Client: The target is a bulb-type lectin domain-containing protein from Selaginella moellendorffii: MLVSGAFLLSPNQIYILHMQNDCNLVLYYRKIVVWNTKTDKKGVGCFLRIHKNGSLVIYDNNINVIWSNMYWKNDGFVFSLCVENTGHVVVYDTDNQICIWISK

The starting binder is a nanobody: EVQLLESGGGEVQPGGSLRLSCAASGFTVSDNFMSWYRQAPGKQREWVSVILTSGFTFYAESVKGRFTISRDNAKNTLYLQMSSLRAEDTAVYYCAKAEQYGGIYNPRYWGQGTLVTVKP

The two are predicted to dock like this:
């Protein structure tokens, strides 16, 4: 879970995924925006969650869905959220060692 | 044991300046993501600024150009220099240390806070 104000980094620490106060989820290359969910001003106290079925969802503080990557698999696998050194946000199925979703 | 102690809060007139300090013990400030948060009366705690291990800094839009986060590694202390203060900046300010889990840096350890009051 990525709470408001929190960060996820690529392994080389150059790409930074930030769950912002304005409810936008933004991927930065240093300080340059390279991808975002375009959800600024859509909620308060927003957080990003990866579900047991591999879906990514942004919720506001009342648990309203603000954004979803609209992709899932099923329960019973282990999923991780990563930022790659190539500048993408990725959901990875660690049990089968495959990428199941990648940010455009 | 991780401990964070904020100081430097007080009353100030609009347009004034304050410097907040956060003395840290039980860990090295420069090896961690360190953040400032604030909580105004009746509102949720909101993120203000972060300094990364690399030294890169990020700011909430509401404070860009007015606030500067920094650290002093010799004193193991985090700072927030606030200038051009406005009534909306009135809040209890908290220093936070992130806990890393799976590459995610969420705030985990908090100080007790220091009150900043900007008179209307």
């Amino acid at each position: 879970m990525l709470v408001s104000g929190a960060f996820l980094l690529s392994p080389n620490q150059i790409y930074i995924l930030h769950m912002q106060n304005d409810c936008n989820l933004v991927l930065y290359y240093r300080k340059i925006v390279v991808w975002n969910t375009k959800t600024d001003k859509k909620g308060v106290g927003c957080f990003l969650r990866i579900h047991k079925n591999g879906s990514l969802v942004i919720y506001d503080n009342n648990i309203n869905v603000i954004w979803s990557n609209m992709y899932w698999k099923n329960d019973g696998f282990v999923f991780s959220l990563c930022v790659e050194n190539t500048g993408h946000v990725v959901v990875y199925d660690t049990d089968n060692q495959i990428c199941i979703w990648i940010s455009k | 044991e991780v401990q964070l102690l904020e100081s430097g809060g007080g009353e100030v007139q609009p347009g004034g300046s304050l410097r907040l300090s956060c003395a840290a013990s039980g860990f090295t400030v420069s090896d961690n993501f360190m953040s400032w948060y604030r909580q105004a009366p009746g509102k949720q705690r909101e993120w203000v600024s972060v300094i990364l291990t690399s030294g890169f800094t990020f700011y909430a839009e509401s404070v860009k150009g007015r606030f500067t986060i920094s650290r002093d590694n010799a004193k193991n202390t985090l700072y927030l220099q606030m200038s051009s203060l406005r009534a909306e900046d009135t809040a209890v300010y908290y220093c936070a240390k992130a806990e890393q889990y799976g590459g995610i840096y969420n705030p985990r350890y908090w100080g007790q806070g220091t009150l900043v009051t900007v008179k209307p």

How does it sit?

Consultant: All structures and outcomes here come from computation, not experiment. Numbering runs sequentially along each chain, without an antibody scheme.

In CDR3, Y105 forms a backbone-to-backbone hydrogen bond with target F7, I104 rests on target L8, and N106 and P107 meet target V3. CDR1's F33 covers target F7 and L9, while CDR2 reaches target F7, I16, R30 and K31. Framework residues Y37, Q44 and W47 add hydrogen bonds.

Client: What is your verdict on F56->Y: tighter, looser or the same?

Consultant: The same, by prediction. In CDR2, F56 lies against target R30, and tyrosine hydrogen-bonds to it instead. The trade appears even, so F56 stays.

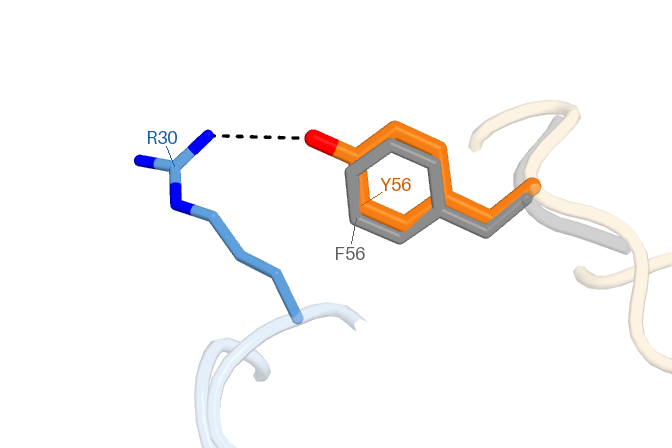
F56->Y beside target R30, with the old side chain gray, the new one orange and target residues blue. Each close-up shows one of several predicted models, with close polar atoms joined by dashes; a bond that most other predictions lack is treated as absent in the text.

Client: Is F58->E likely to harm binding?

Consultant: No, it is likely neutral. This CDR2 ring covers target I16 and K31, whereas glutamate only grazes K31. Binder F56 picks up both contacts, which may compensate. The swap is not kept.

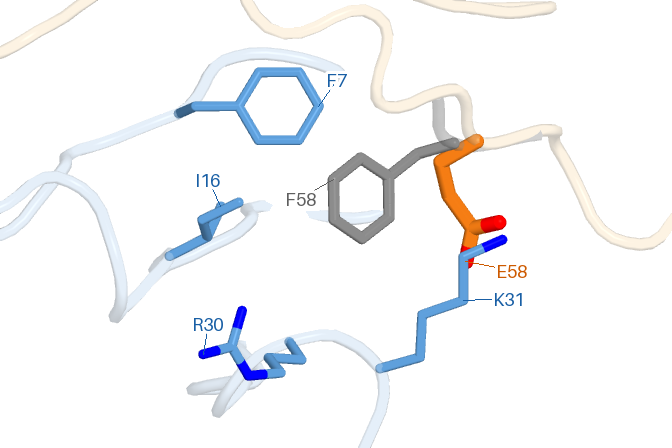
F58->E with target F7, I16, R30 and K31.

Client: Any binding benefit from G103->R?

Consultant: No predicted benefit, and no harm. The CDR3 glycine skims target F7, L8 and L9. Arginine pairs backbones with target L9 and lies along L9, S10 and P11. Why this gains nothing is unclear, and glycine remains.

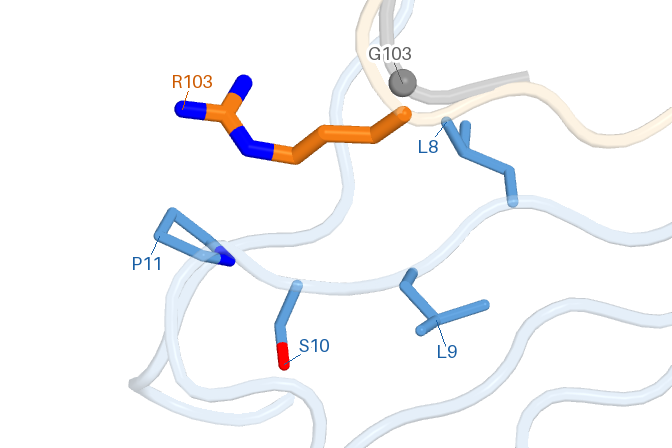
G103->R with target L8, L9, S10 and P11.

Client: Following I104->V, how does the mutant compare with the best design so far?

Consultant: It is predicted to bind worse. I104 rests on target L8, and with valine the binder has no reliable placement. Isoleucine's extra carbon may be needed to reach this hydrophobic patch.

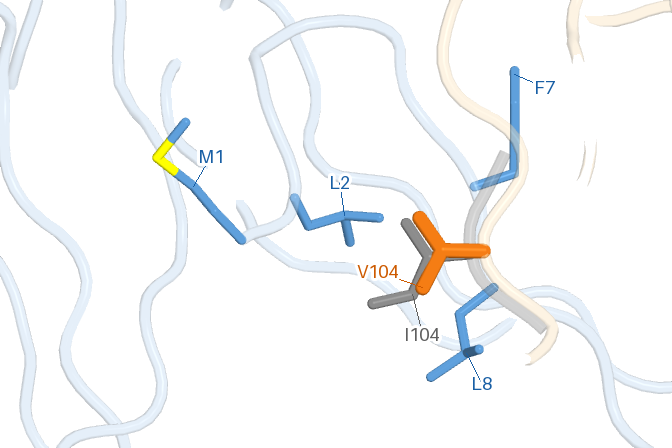
I104->V with target M1, L2, F7 and L8.

Client: Choose one label for P107->W: beneficial, detrimental or neutral.

Consultant: Detrimental, as modelled. Proline sits against target V3, while the mutant's position is uncertain. Tryptophan may be too bulky, or CDR3 may need proline's rigidity.

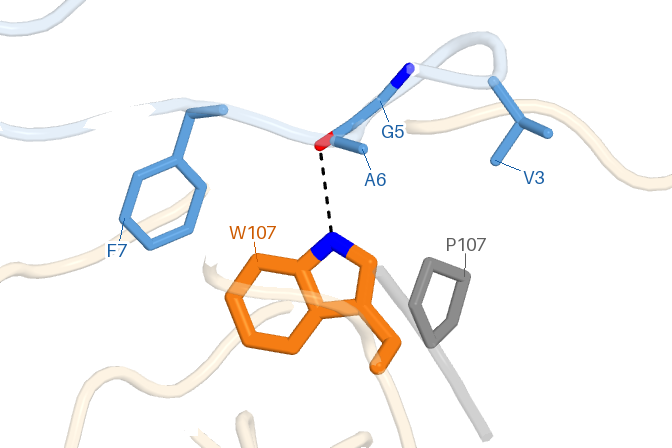
P107->W with target V3, G5, A6 and F7.

Client: Does L52->I make binding tighter, looser or the same?

Consultant: Looser, in the prediction. L52 in CDR2 touches target I16, and the mutant finds no convincing fit. The two side chains match in size, so branching nearer the backbone may be the problem.

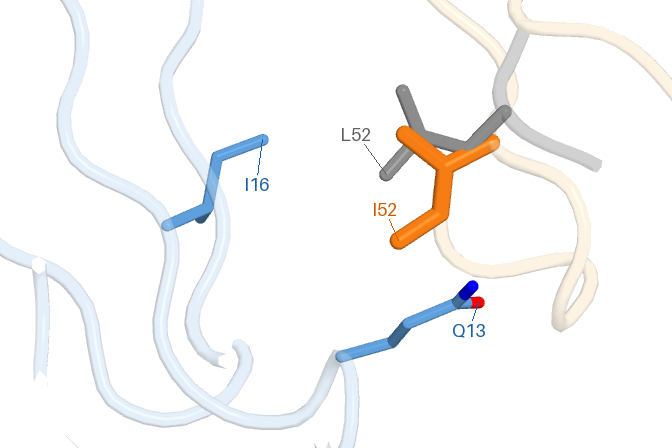
L52->I with target Q13 and I16.

Client: Is A98->E likely to be harmful?

Consultant: No, it is predicted to help, and this becomes the best design so far. At the base of CDR3, alanine makes no lasting contact, but glutamate reaches target F7, plausibly with the nonpolar stem of its side chain.

The binder also shifts. Its Y37 hydrogen bond moves from the backbone of target S4 to that of G5, and its R45 backbone bonds to target N21. Binder W47 trades target G5 for Y28, while binder Q44 stops packing against target N61. The gain may owe something to this whole rearrangement.

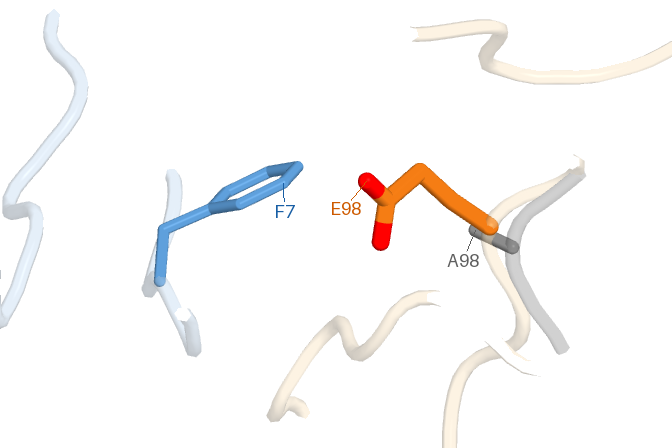
A98->E beside target F7, with the earlier binder laid onto the mutant's pose.

Client: Any benefit from L52->R together with N106->L?

Consultant: None, the pair is a large predicted liability. In the shifted pose, L52 touches target L9 and N106 touches target A6, but the mutant cannot be placed with confidence. Putting a charge on a hydrophobic patch may be costly, though neither swap can be blamed alone.

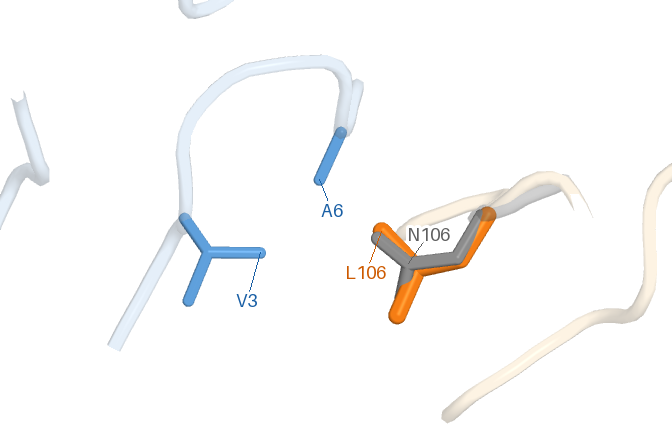
N106->L with target V3 and A6, the mutant laid onto the earlier design's pose.

Client: After F58->A, how does the binder compare with the best design so far?

Consultant: It is expected to bind worse. F58 now spans target I14, I16, Y28 and R30, and alanine holds none of them. Binder W47 also loses target Y28. Lost packing is a plausible cause, although glutamate is tolerated here in the starting pose.

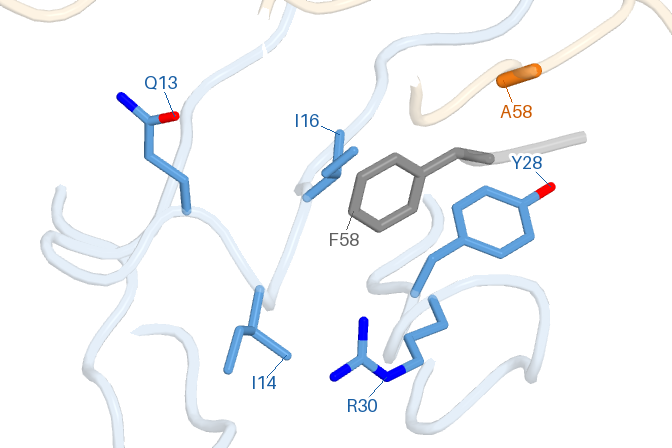
F58->A with target Q13, I14, I16, Y28 and R30.

Client: Is T57->E beneficial, detrimental or neutral?

Consultant: Beneficial, by prediction, so it joins E98 in the best design so far. Both residues at this CDR2 position merely brush target R30. Binder W47 loses its backbone bond to target N21, and binder F58 loses target Y28, so contacts do not explain the gain. Longer-range attraction to the target's positive R30 and K31 might.

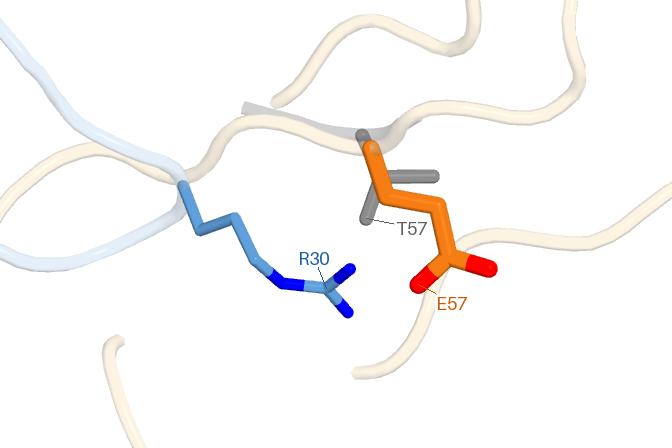
T57->E beside target R30.

Client: Your verdict on Y105->F: tighter, looser or the same?

Consultant: Far looser, as computed. Y105 pairs backbones with target F7 and presses against F7 and L9, whereas the mutant has no dependable pose. Only a hydroxyl is removed, which suggests it matters, though these contacts do not show why.

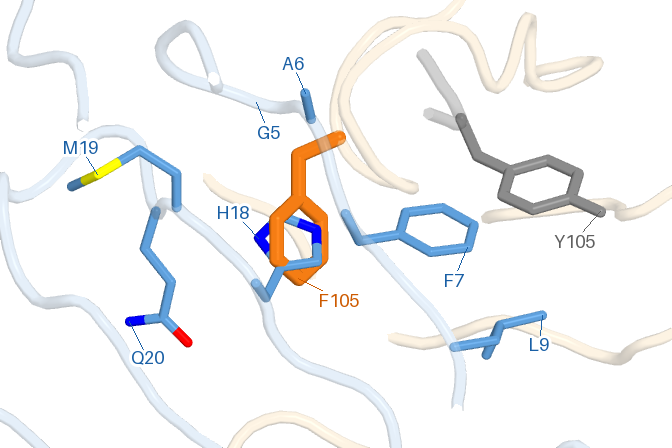
Y105->F with target residues including F7, L9, H18 and Q20, the mutant laid onto the earlier design's pose.

Client: Is Y59->R likely to hurt binding?

Consultant: Yes, harm is predicted. In CDR2, Y59 lies against target K31. Arginine brings a positive charge close to that lysine, probably repelling it, and binder F56 also loses target I14.

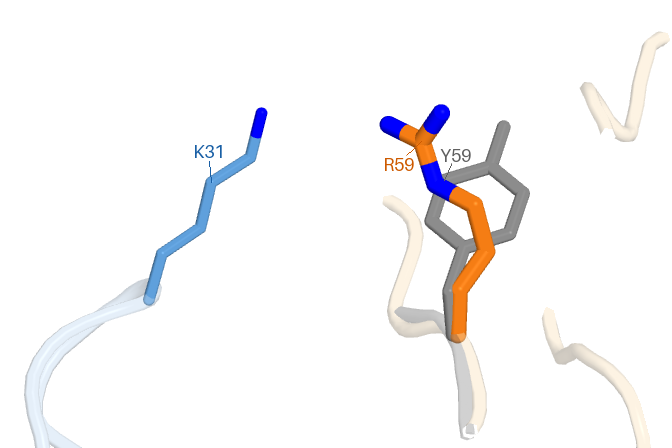
Y59->R beside target K31, with the earlier binder laid onto the mutant's pose.

Client: Is anything gained from F33->L with Y101->I?

Consultant: Neither gain nor harm is predicted. Leucine keeps F33's contact with target F7 but loses L9, and CDR3 position 101 has no stable contact either way. Elsewhere, binder F56 trades target Q13 for Y29, and binder F58 and E61 engage target Y28, perhaps offsetting the loss. Neither swap is kept.

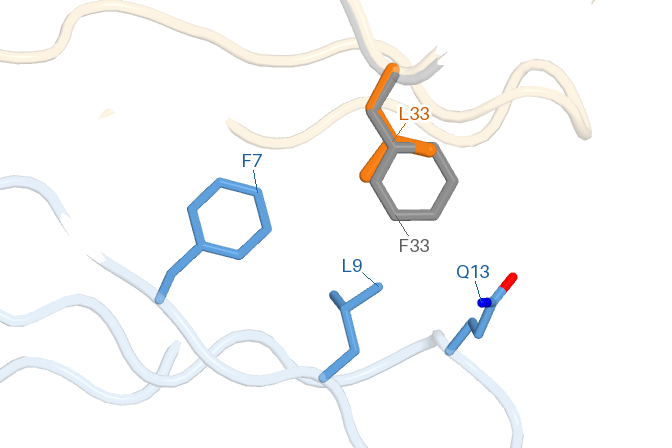
F33->L with target F7, L9 and Q13.

Client: How does V50->R compare with the best design so far?

Consultant: Its predicted binding is far worse. This CDR2 valine hardly reaches target I16. Arginine hydrogen-bonds to target H18 and the G5 backbone, and touches F7. But the pose moves: binder W47 loses target Y28, and binder L52 loses target L9 and Q13. The new bonds apparently cannot pay for fitting a long, charged side chain here.

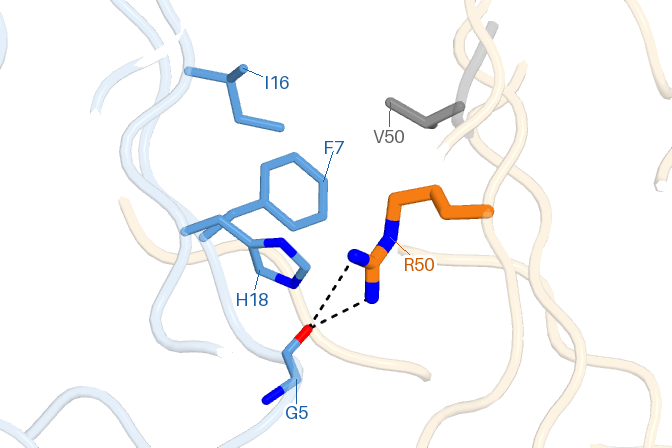
V50->R with target G5, F7, I16 and H18.

Client: Which label fits F56->N with N106->Q: beneficial, detrimental or neutral?

Consultant: Beneficial, as modelled, and both enter the best design so far. Where F56 leans on target Q13 and I14, asparagine hydrogen-bonds to the Q13 backbone, a natural partner for a small amide. Glutamine at 106 keeps the contact with target A6. The swaps come together, so neither earns sole credit.

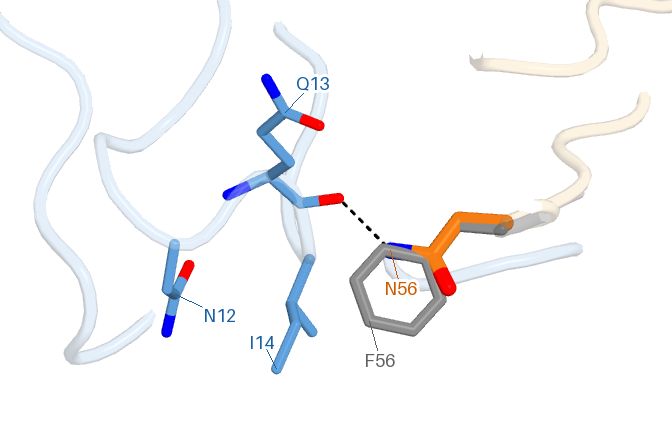
F56->N with target N12, Q13 and I14.

Client: And Q106->M: tighter, looser or the same?

Consultant: About the same, by prediction. Methionine keeps target A6 and adds V3, but the extra hydrophobic contact brings no clear advantage, so Q106 stays.

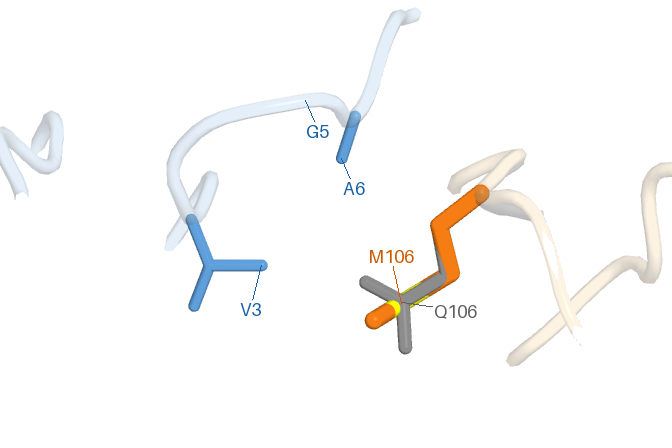
Q106->M with target V3, G5 and A6.

Client: Which design is best overall?

Consultant: The one carrying F56->N, T57->E, A98->E and N106->Q: EVQLLESGGGEVQPGGSLRLSCAASGFTVSDNFMSWYRQAPGKQREWVSVILTSGNEFYAESVKGRFTISRDNAKNTLYLQMSSLRAEDTAVYYCAKEEQYGGIYQPRYWGQGTLVTVKP

It is predicted to bind far better than the start, with moderate confidence in the modelled interface.

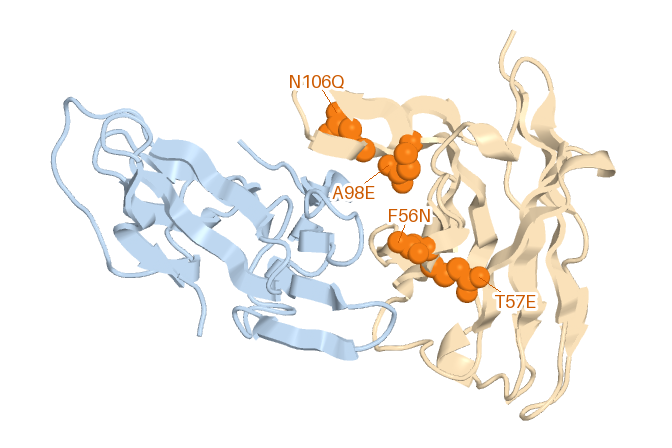
The final complex, target pale blue and binder pale orange, with side chains that differ from the start as orange spheres.

Client: What does this target want from a binder?

Consultant: The predictions favor covering target F7 and L9. Binder Y105 and F33 touch both, E98 reaches F7, and L52 reaches L9. Tyrosine is strongly preferred to phenylalanine at 105, while leucine at 33 is tolerated in a double mutant. In the starting pose, the binder's L52, I104 and P107 each outperform their replacement.

On the neighboring surface, they favor aromatic rings: binder F58 across target I14, I16 and Y28, and binder Y59 against target K31. Framework W47 and Y37 add packing and a hydrogen bond. Glutamate at binder 57, near target R30, is also favored, as is the binder's amide pair N56 and Q106.

They argue against arginine at binder 50 or 59, the pairing of R52 with L106, and alanine at 58. Added contacts alone do not ensure better predicted binding, especially when existing packing is given up to make them.